# Reshaping a minibinder for a dual specificity protein phosphatase

Our target was a dual specificity protein phosphatase.

Target sequence: GIFLLTENRNRSYSHSENSAASPASPSAKDIEKILYGGKRFGNHVDEVWPNLFIGDMSVANDRYSLWKLGITHVVNAAHGKTHCQGSHYFYGSTVDYYGVPADDSPSFDLSRYFFPSAEYIHNALDTTTRVLVHCAVGVSRSASIVLAYLMIHHNYTLLDAINKVKERRWIFPNRGFLKQLHALDTKLKTTA

Starting binder: MKNKTYEEFKEIAEKYLIEDEINLLFQLFELSDDKDYREIFTKYAKRFIKDPKILNKMLKEVFE

Predicted starting complex, target first:
């Protein structure tokens, strides 16, 4: 048989069945309501996708815990913010570091970091490495970056990405980030 | 507590919590049903405040 590079075809197959009823995608407000009903607050760190972790500042500031988890790559979604100590200097040569200087504010444009951070995560996970994505609390900024990664590189809709992550960790991106993720979802559907 | 503005809540809460924690709790407060306010708030605030005496002090200031 002929080998076909069908990245677009795979994305079609992955999501066409899920949208067969062709209802409008859930709004950012609909998603907020889904997330509000989450069960319990997760651990300080949770593995939400193979070798990909979401965590808070306490685990990120604890290099011994990161070593025990085998974390070799850190995405700090609160780079330079109070209480998040991460930097190239903090982790040194043993942990690769990627800083996103995001405020947890509905007015902060996190979306300009979606593709670069997703590419960083994708490249790291393409090997046997383990990646932590964190912010101060580990429910909004870091969760939004992980959701964007799943949408961009694994062809998930926003709702499917949320359902996947909430199996392992309660997340609650702020209203602005949900709108930005919803816009990404629309963009990926129309350009696929 | 339902009638507090963000600024009124922050003035109380910043004695105990960092801004990221305050913002999360206020967002949850805005979405909660009135009948369960204190229970829901307490549930999530326990993550951020480990000392029960300090937690109870904050709860009294927020809800009383």

Both the structures and the effects of each change were inferred by computation, not measured.

## Round 1: D20K+Q27I

As a result of the binder changes D20K+Q27I, much predicted affinity was lost. On our second helix, D20 had formed a salt bridge with target R141, while Q27 lay against target F172 and N174. The variant could not be placed reliably. Lysine facing arginine suggested repulsion, although Q27I may have contributed.

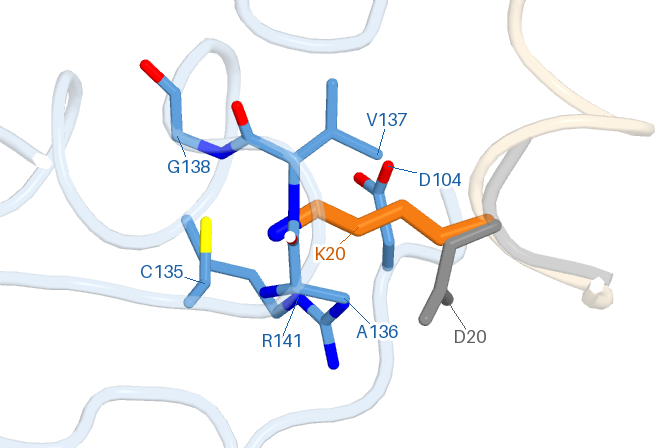
D20K is overlaid on the earlier pose, with the old side chain gray, the new one orange, and target residues, including A136 and R141, blue. These views use one predicted model apiece and draw its polar contacts as dashes; only those that persist from model to model count as bonds in the text.

## Round 2: D20E+L28F

D20E+L28F was a predicted loss for binding, and left the binding geometry uncertain. Glutamate kept the charge but added length; phenylalanine enlarged a leucine nestled against target Y36, W170 and F172. Either could have spoiled a close fit.

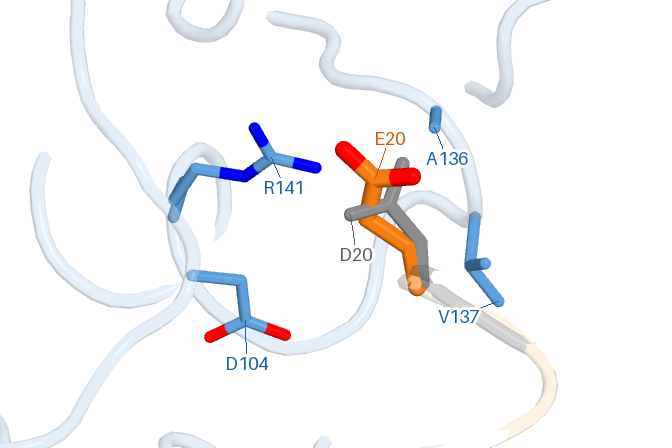
D20E is overlaid on the earlier pose near target A136 and R141.

## Round 3: D20W+D33Y

We come to D20W+D33Y, which was predicted to be strongly affinity-reducing. No dependable complex emerged. Binder D33 had lacked steady target contacts, so the likelier cause was replacing the acidic partner of target R141 with a bulky, neutral ring.

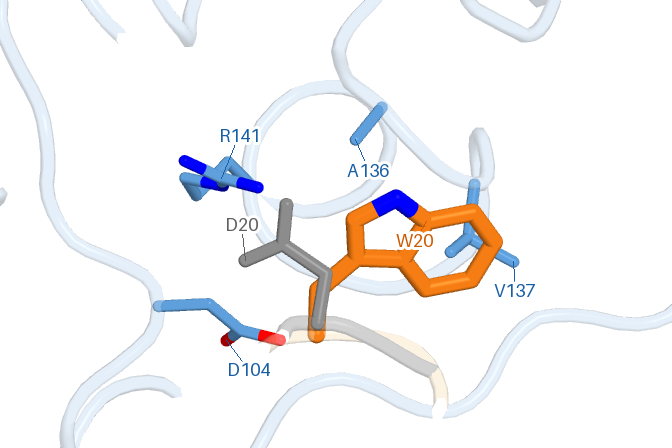
D20W is overlaid on the earlier pose near target D104 and R141.

## Round 4: I18T+L31Y

Here's what I18T+L31Y did: it lowered predicted affinity. Our loop residue I18 had rested on target M57 and H83, and L31, in helix 2, on target E32, Y36 and F172. The new arrangement was unresolved, but smaller, polar threonine may have weakened the loop's packing.

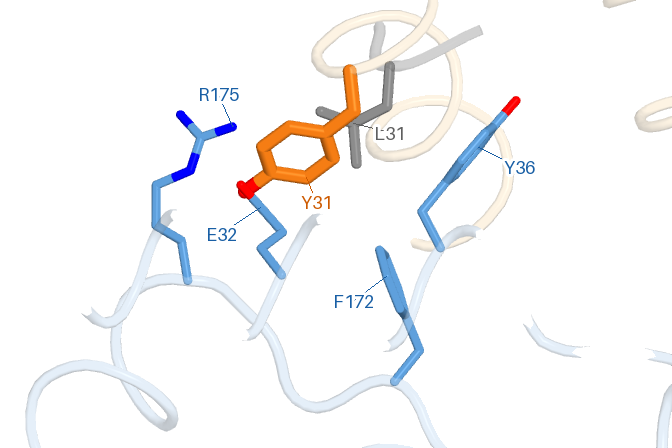
L31Y is overlaid on the earlier pose near target E32, Y36 and F172.

## Round 5: Q27Y+I40D

With Q27Y+I40D, modelled affinity fell. Y27 reached target Y36 and W170, and D40, in helix 3, paired with target R40. But the binder shifted, separating its I18, L24 and L28 from target M57, V139 and Y36, respectively. The new contacts apparently failed to repay that cost.

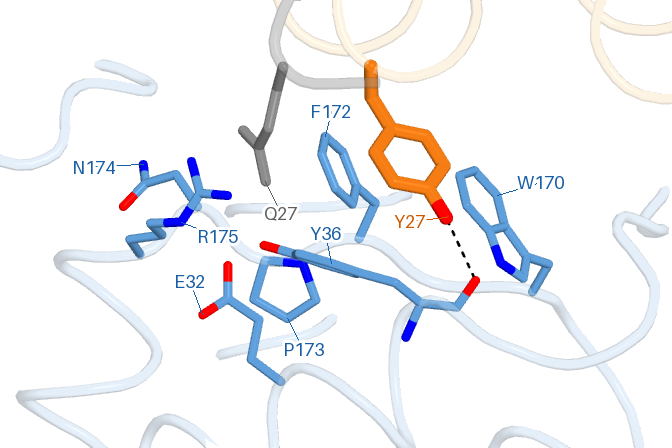
Q27Y appears with target Y36, W170 and F172.

## Round 6: E21Q+Q27R

E21Q+Q27R was a predicted gain for binding, and replaced the starting sequence as our working design. R27 kept glutamine's packing while adding a salt bridge to target E32 and hydrogen bonds to the backbone of target F172 and P173. Our position 21 only grazed the target either way. Arginine's reach and charge offered the likelier explanation, though neither change was tested alone.

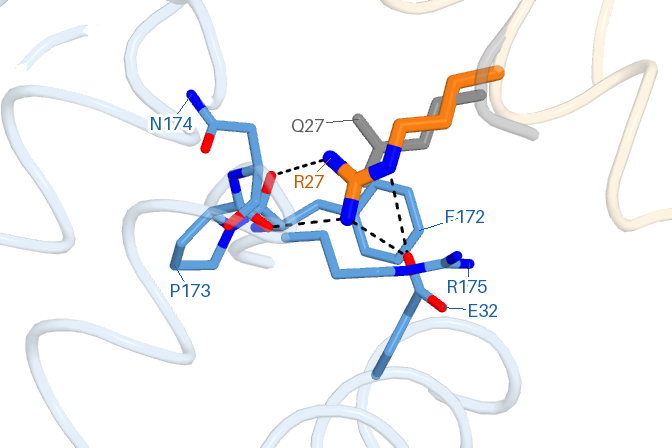
Q27R appears with target E32, F172 and P173.

## Round 7: N23E+R27Q

The prediction classed N23E+R27Q as strongly affinity-reducing. Glutamine found the backbone of target R175 but gave up arginine's salt bridge and backbone partners. Our position 23 made no lasting contact before or after, although its added charge could also have mattered.

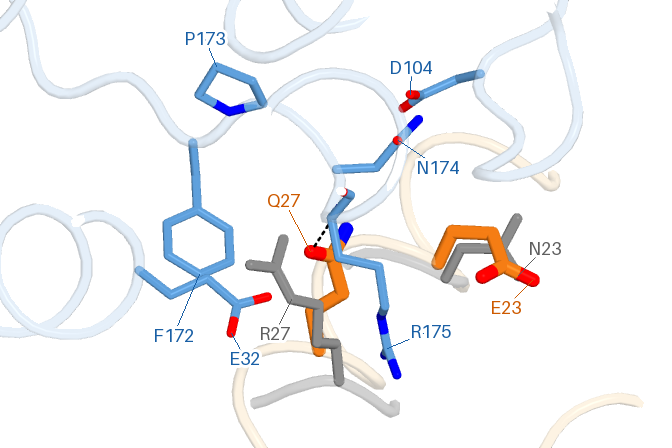
N23E+R27Q appears near target E32, F172 and R175, with the old binder overlaid on the new pose.

## Round 8: L31Y+S32A

What did L31Y+S32A do? It left predicted affinity about the same, and was not kept. Y31 added hydrogen bonds to target E32 and R175, and our E30 paired with that arginine, while our position 32 lost its backbone hydrogen bond to target Y36. These effects may have cancelled.

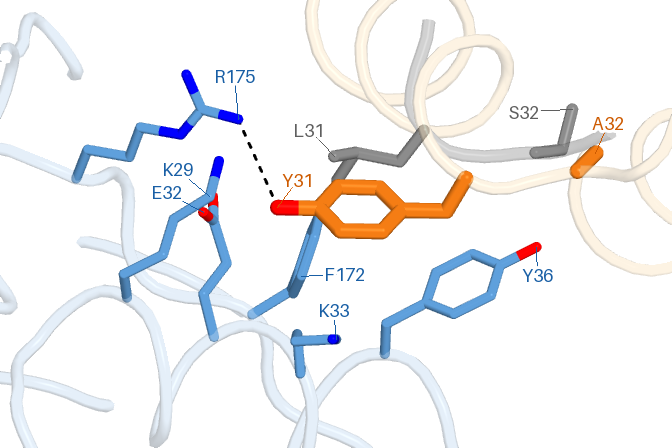
L31Y+S32A appears with target E32, Y36 and R175.

## Round 9: K43E+Y44F

Through K43E+Y44F, predicted affinity was gained, and both helix 3 changes joined the working design. Where lysine had no stable partner, E43 formed a salt bridge with target R40 and leaned on target F41. F44 retained tyrosine's contact with F41 but lost target W170. Better charge matching plausibly helped, though the credit belonged to the pair.

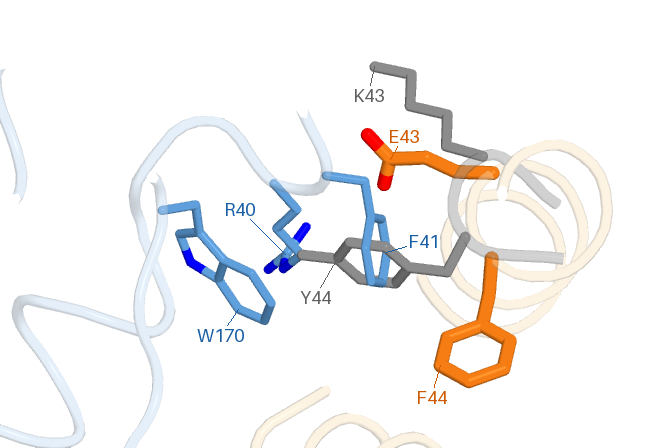
K43E+Y44F appears with target R40, F41 and W170.

## Round 10: L24M+R27L

L24M+R27L was a large loss for modelled binding. In helix 2, M24 kept target V139 but let go of W170 and F172. L27 could not supply arginine's hydrogen bonds, and our E43 lost its bridge to target R40, suggesting damage across both helices.

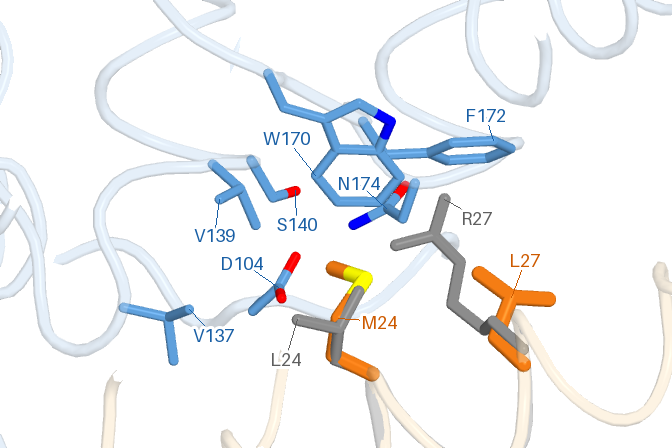
L24M+R27L appears with target V139, W170 and F172.

## Round 11: Q21A+F48G

Q21A+F48G came out as strongly affinity-reducing in the prediction. Our Q21 had been peripheral, whereas F48, in helix 3, had covered target F41 and V137. Glycine removed that packing, and the binder moved. Losing the ring, and perhaps helix stability, seemed the likelier cause.

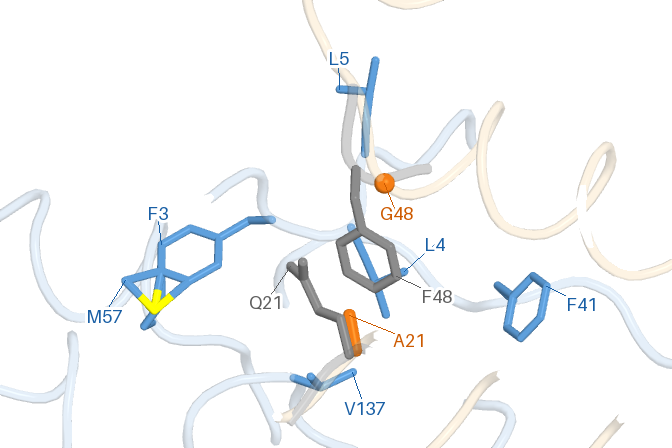
Q21A+F48G appears with target F41, M57 and V137.

## Round 12: L31F+I49V

Here's what L31F+I49V did: it raised predicted affinity, and both changes were carried forward. F31 kept leucine's partners and added target K33, while our L28 gained target F41. Our loop position 49 remained without steady contacts, so the broader ring probably helped, although its effect was not isolated.

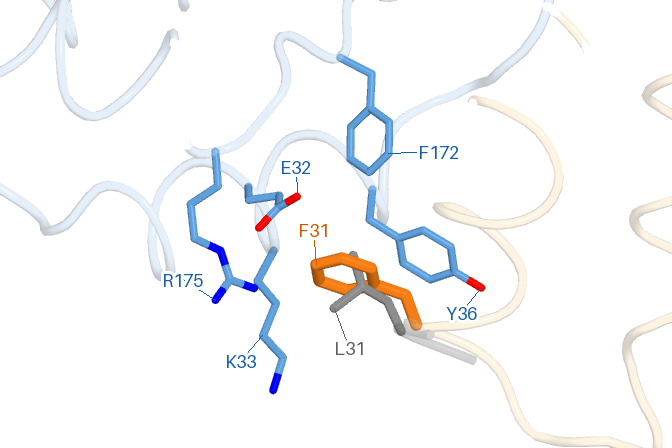
L31F appears with target E32, K33, Y36 and F172.

## Round 13: L24S+R47F

As a result of L24S+R47F, computed affinity dropped sharply. Of leucine's hydrophobic partners, S24 kept only target F172. In helix 3, F47 still touched target F41, but forfeited arginine's salt bridge to target D56 and its hydrogen bonds to target H44 and the G42 and N43 backbone. Packing apparently could not replace that polar network.

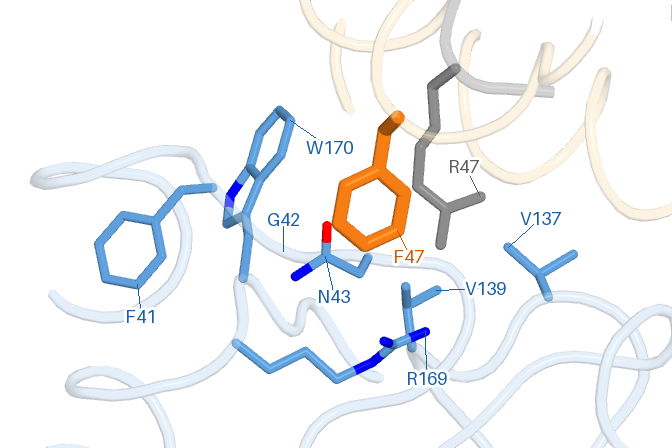
R47F appears with target F41, G42 and N43.

## Round 14: L24S+D34E

L24S+D34E was predicted to be roughly binding-neutral, and was set aside. S24 touched target V137 and F172 but lost V139 and W170; our position 34 had no steady partner. Our R27 traded target E32 for D104, as it had in round 13. Since serine was tolerated here, R47F probably drove that earlier loss.

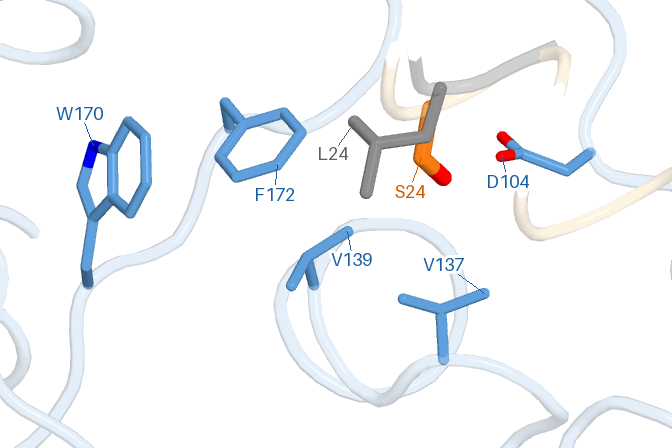
L24S appears with target V137, V139, W170 and F172.

## Round 15: I40Y+R47P

The computed verdict on I40Y+R47P was strongly affinity-reducing. Y40 hydrogen-bonded to target Y36, which isoleucine had only brushed, but P47 merely rested on target R40, with arginine's network gone. Proline may also have distorted helix 3.

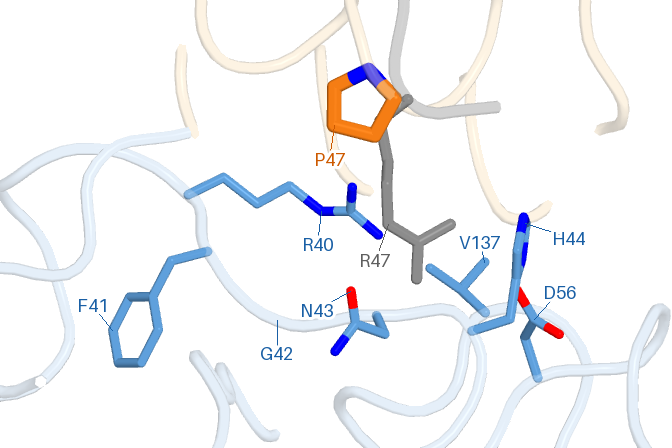
R47P appears with target R40, H44 and D56.

## Round 16: I18S+L24Y

And what did I18S+L24Y do? It greatly lowered predicted affinity. S18 lost target M57 and scarcely reached H83, while Y24 exchanged target F172 for F41. Weaker loop packing, an oversized ring, or both could have been responsible.

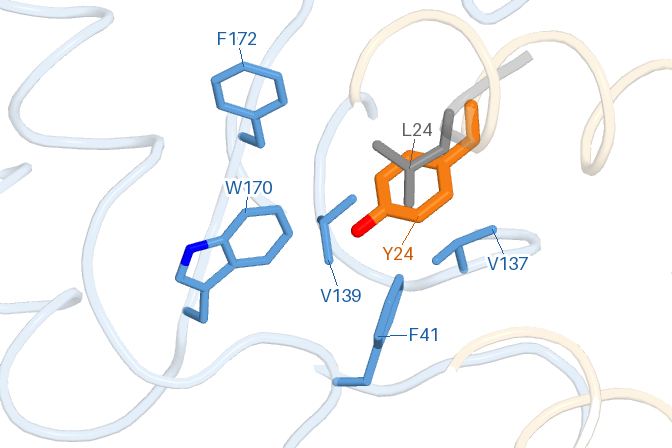
L24Y appears with target F41, V137, V139 and W170.

## What this target wanted

The best design came from round 12. It carried E21Q+Q27R+L31F+K43E+Y44F+I49V and was predicted to bind far better than the start, with a confidently modelled interface.

Final binder: MKNKTYEEFKEIAEKYLIEDQINLLFRLFEFSDDKDYREIFTEFAKRFVKDPKILNKMLKEVFE

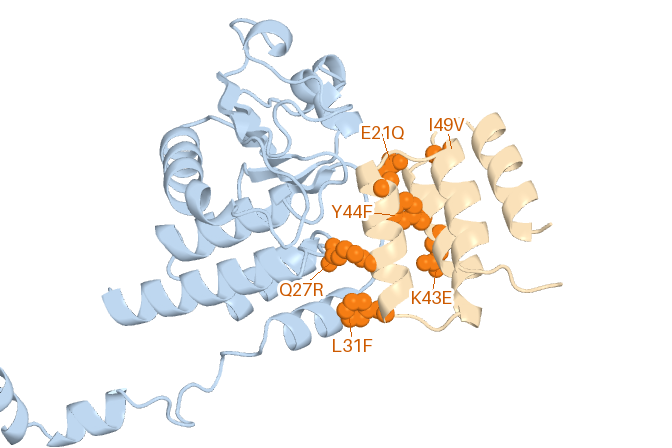
The final complex shows the target in pale blue, the binder in pale orange, and side chains changed from the start as orange spheres.

So what should we take away? The predictions favored a hydrophobic binder face: I18 against target M57 and H83, L24 and L28 against W170 and F172, F31 beside K33 and Y36, and F44 and F48 on F41. Around it, they favored matched charges: binder D20 with target R141, E43 with R40, R27 with E32, and R47 with D56, both binder arginines also hydrogen-bonding to target backbone.

Because changes came in pairs, the warnings remained inferences. The predictions disfavored designs that replaced binder D20, even with glutamate, removed R27 or R47, shrank I18, or stripped away F48's ring. Position 24 tolerated serine, while pairs containing methionine or tyrosine there fared poorly. Above all, the predictions favored adding contacts while keeping the existing anchors in place.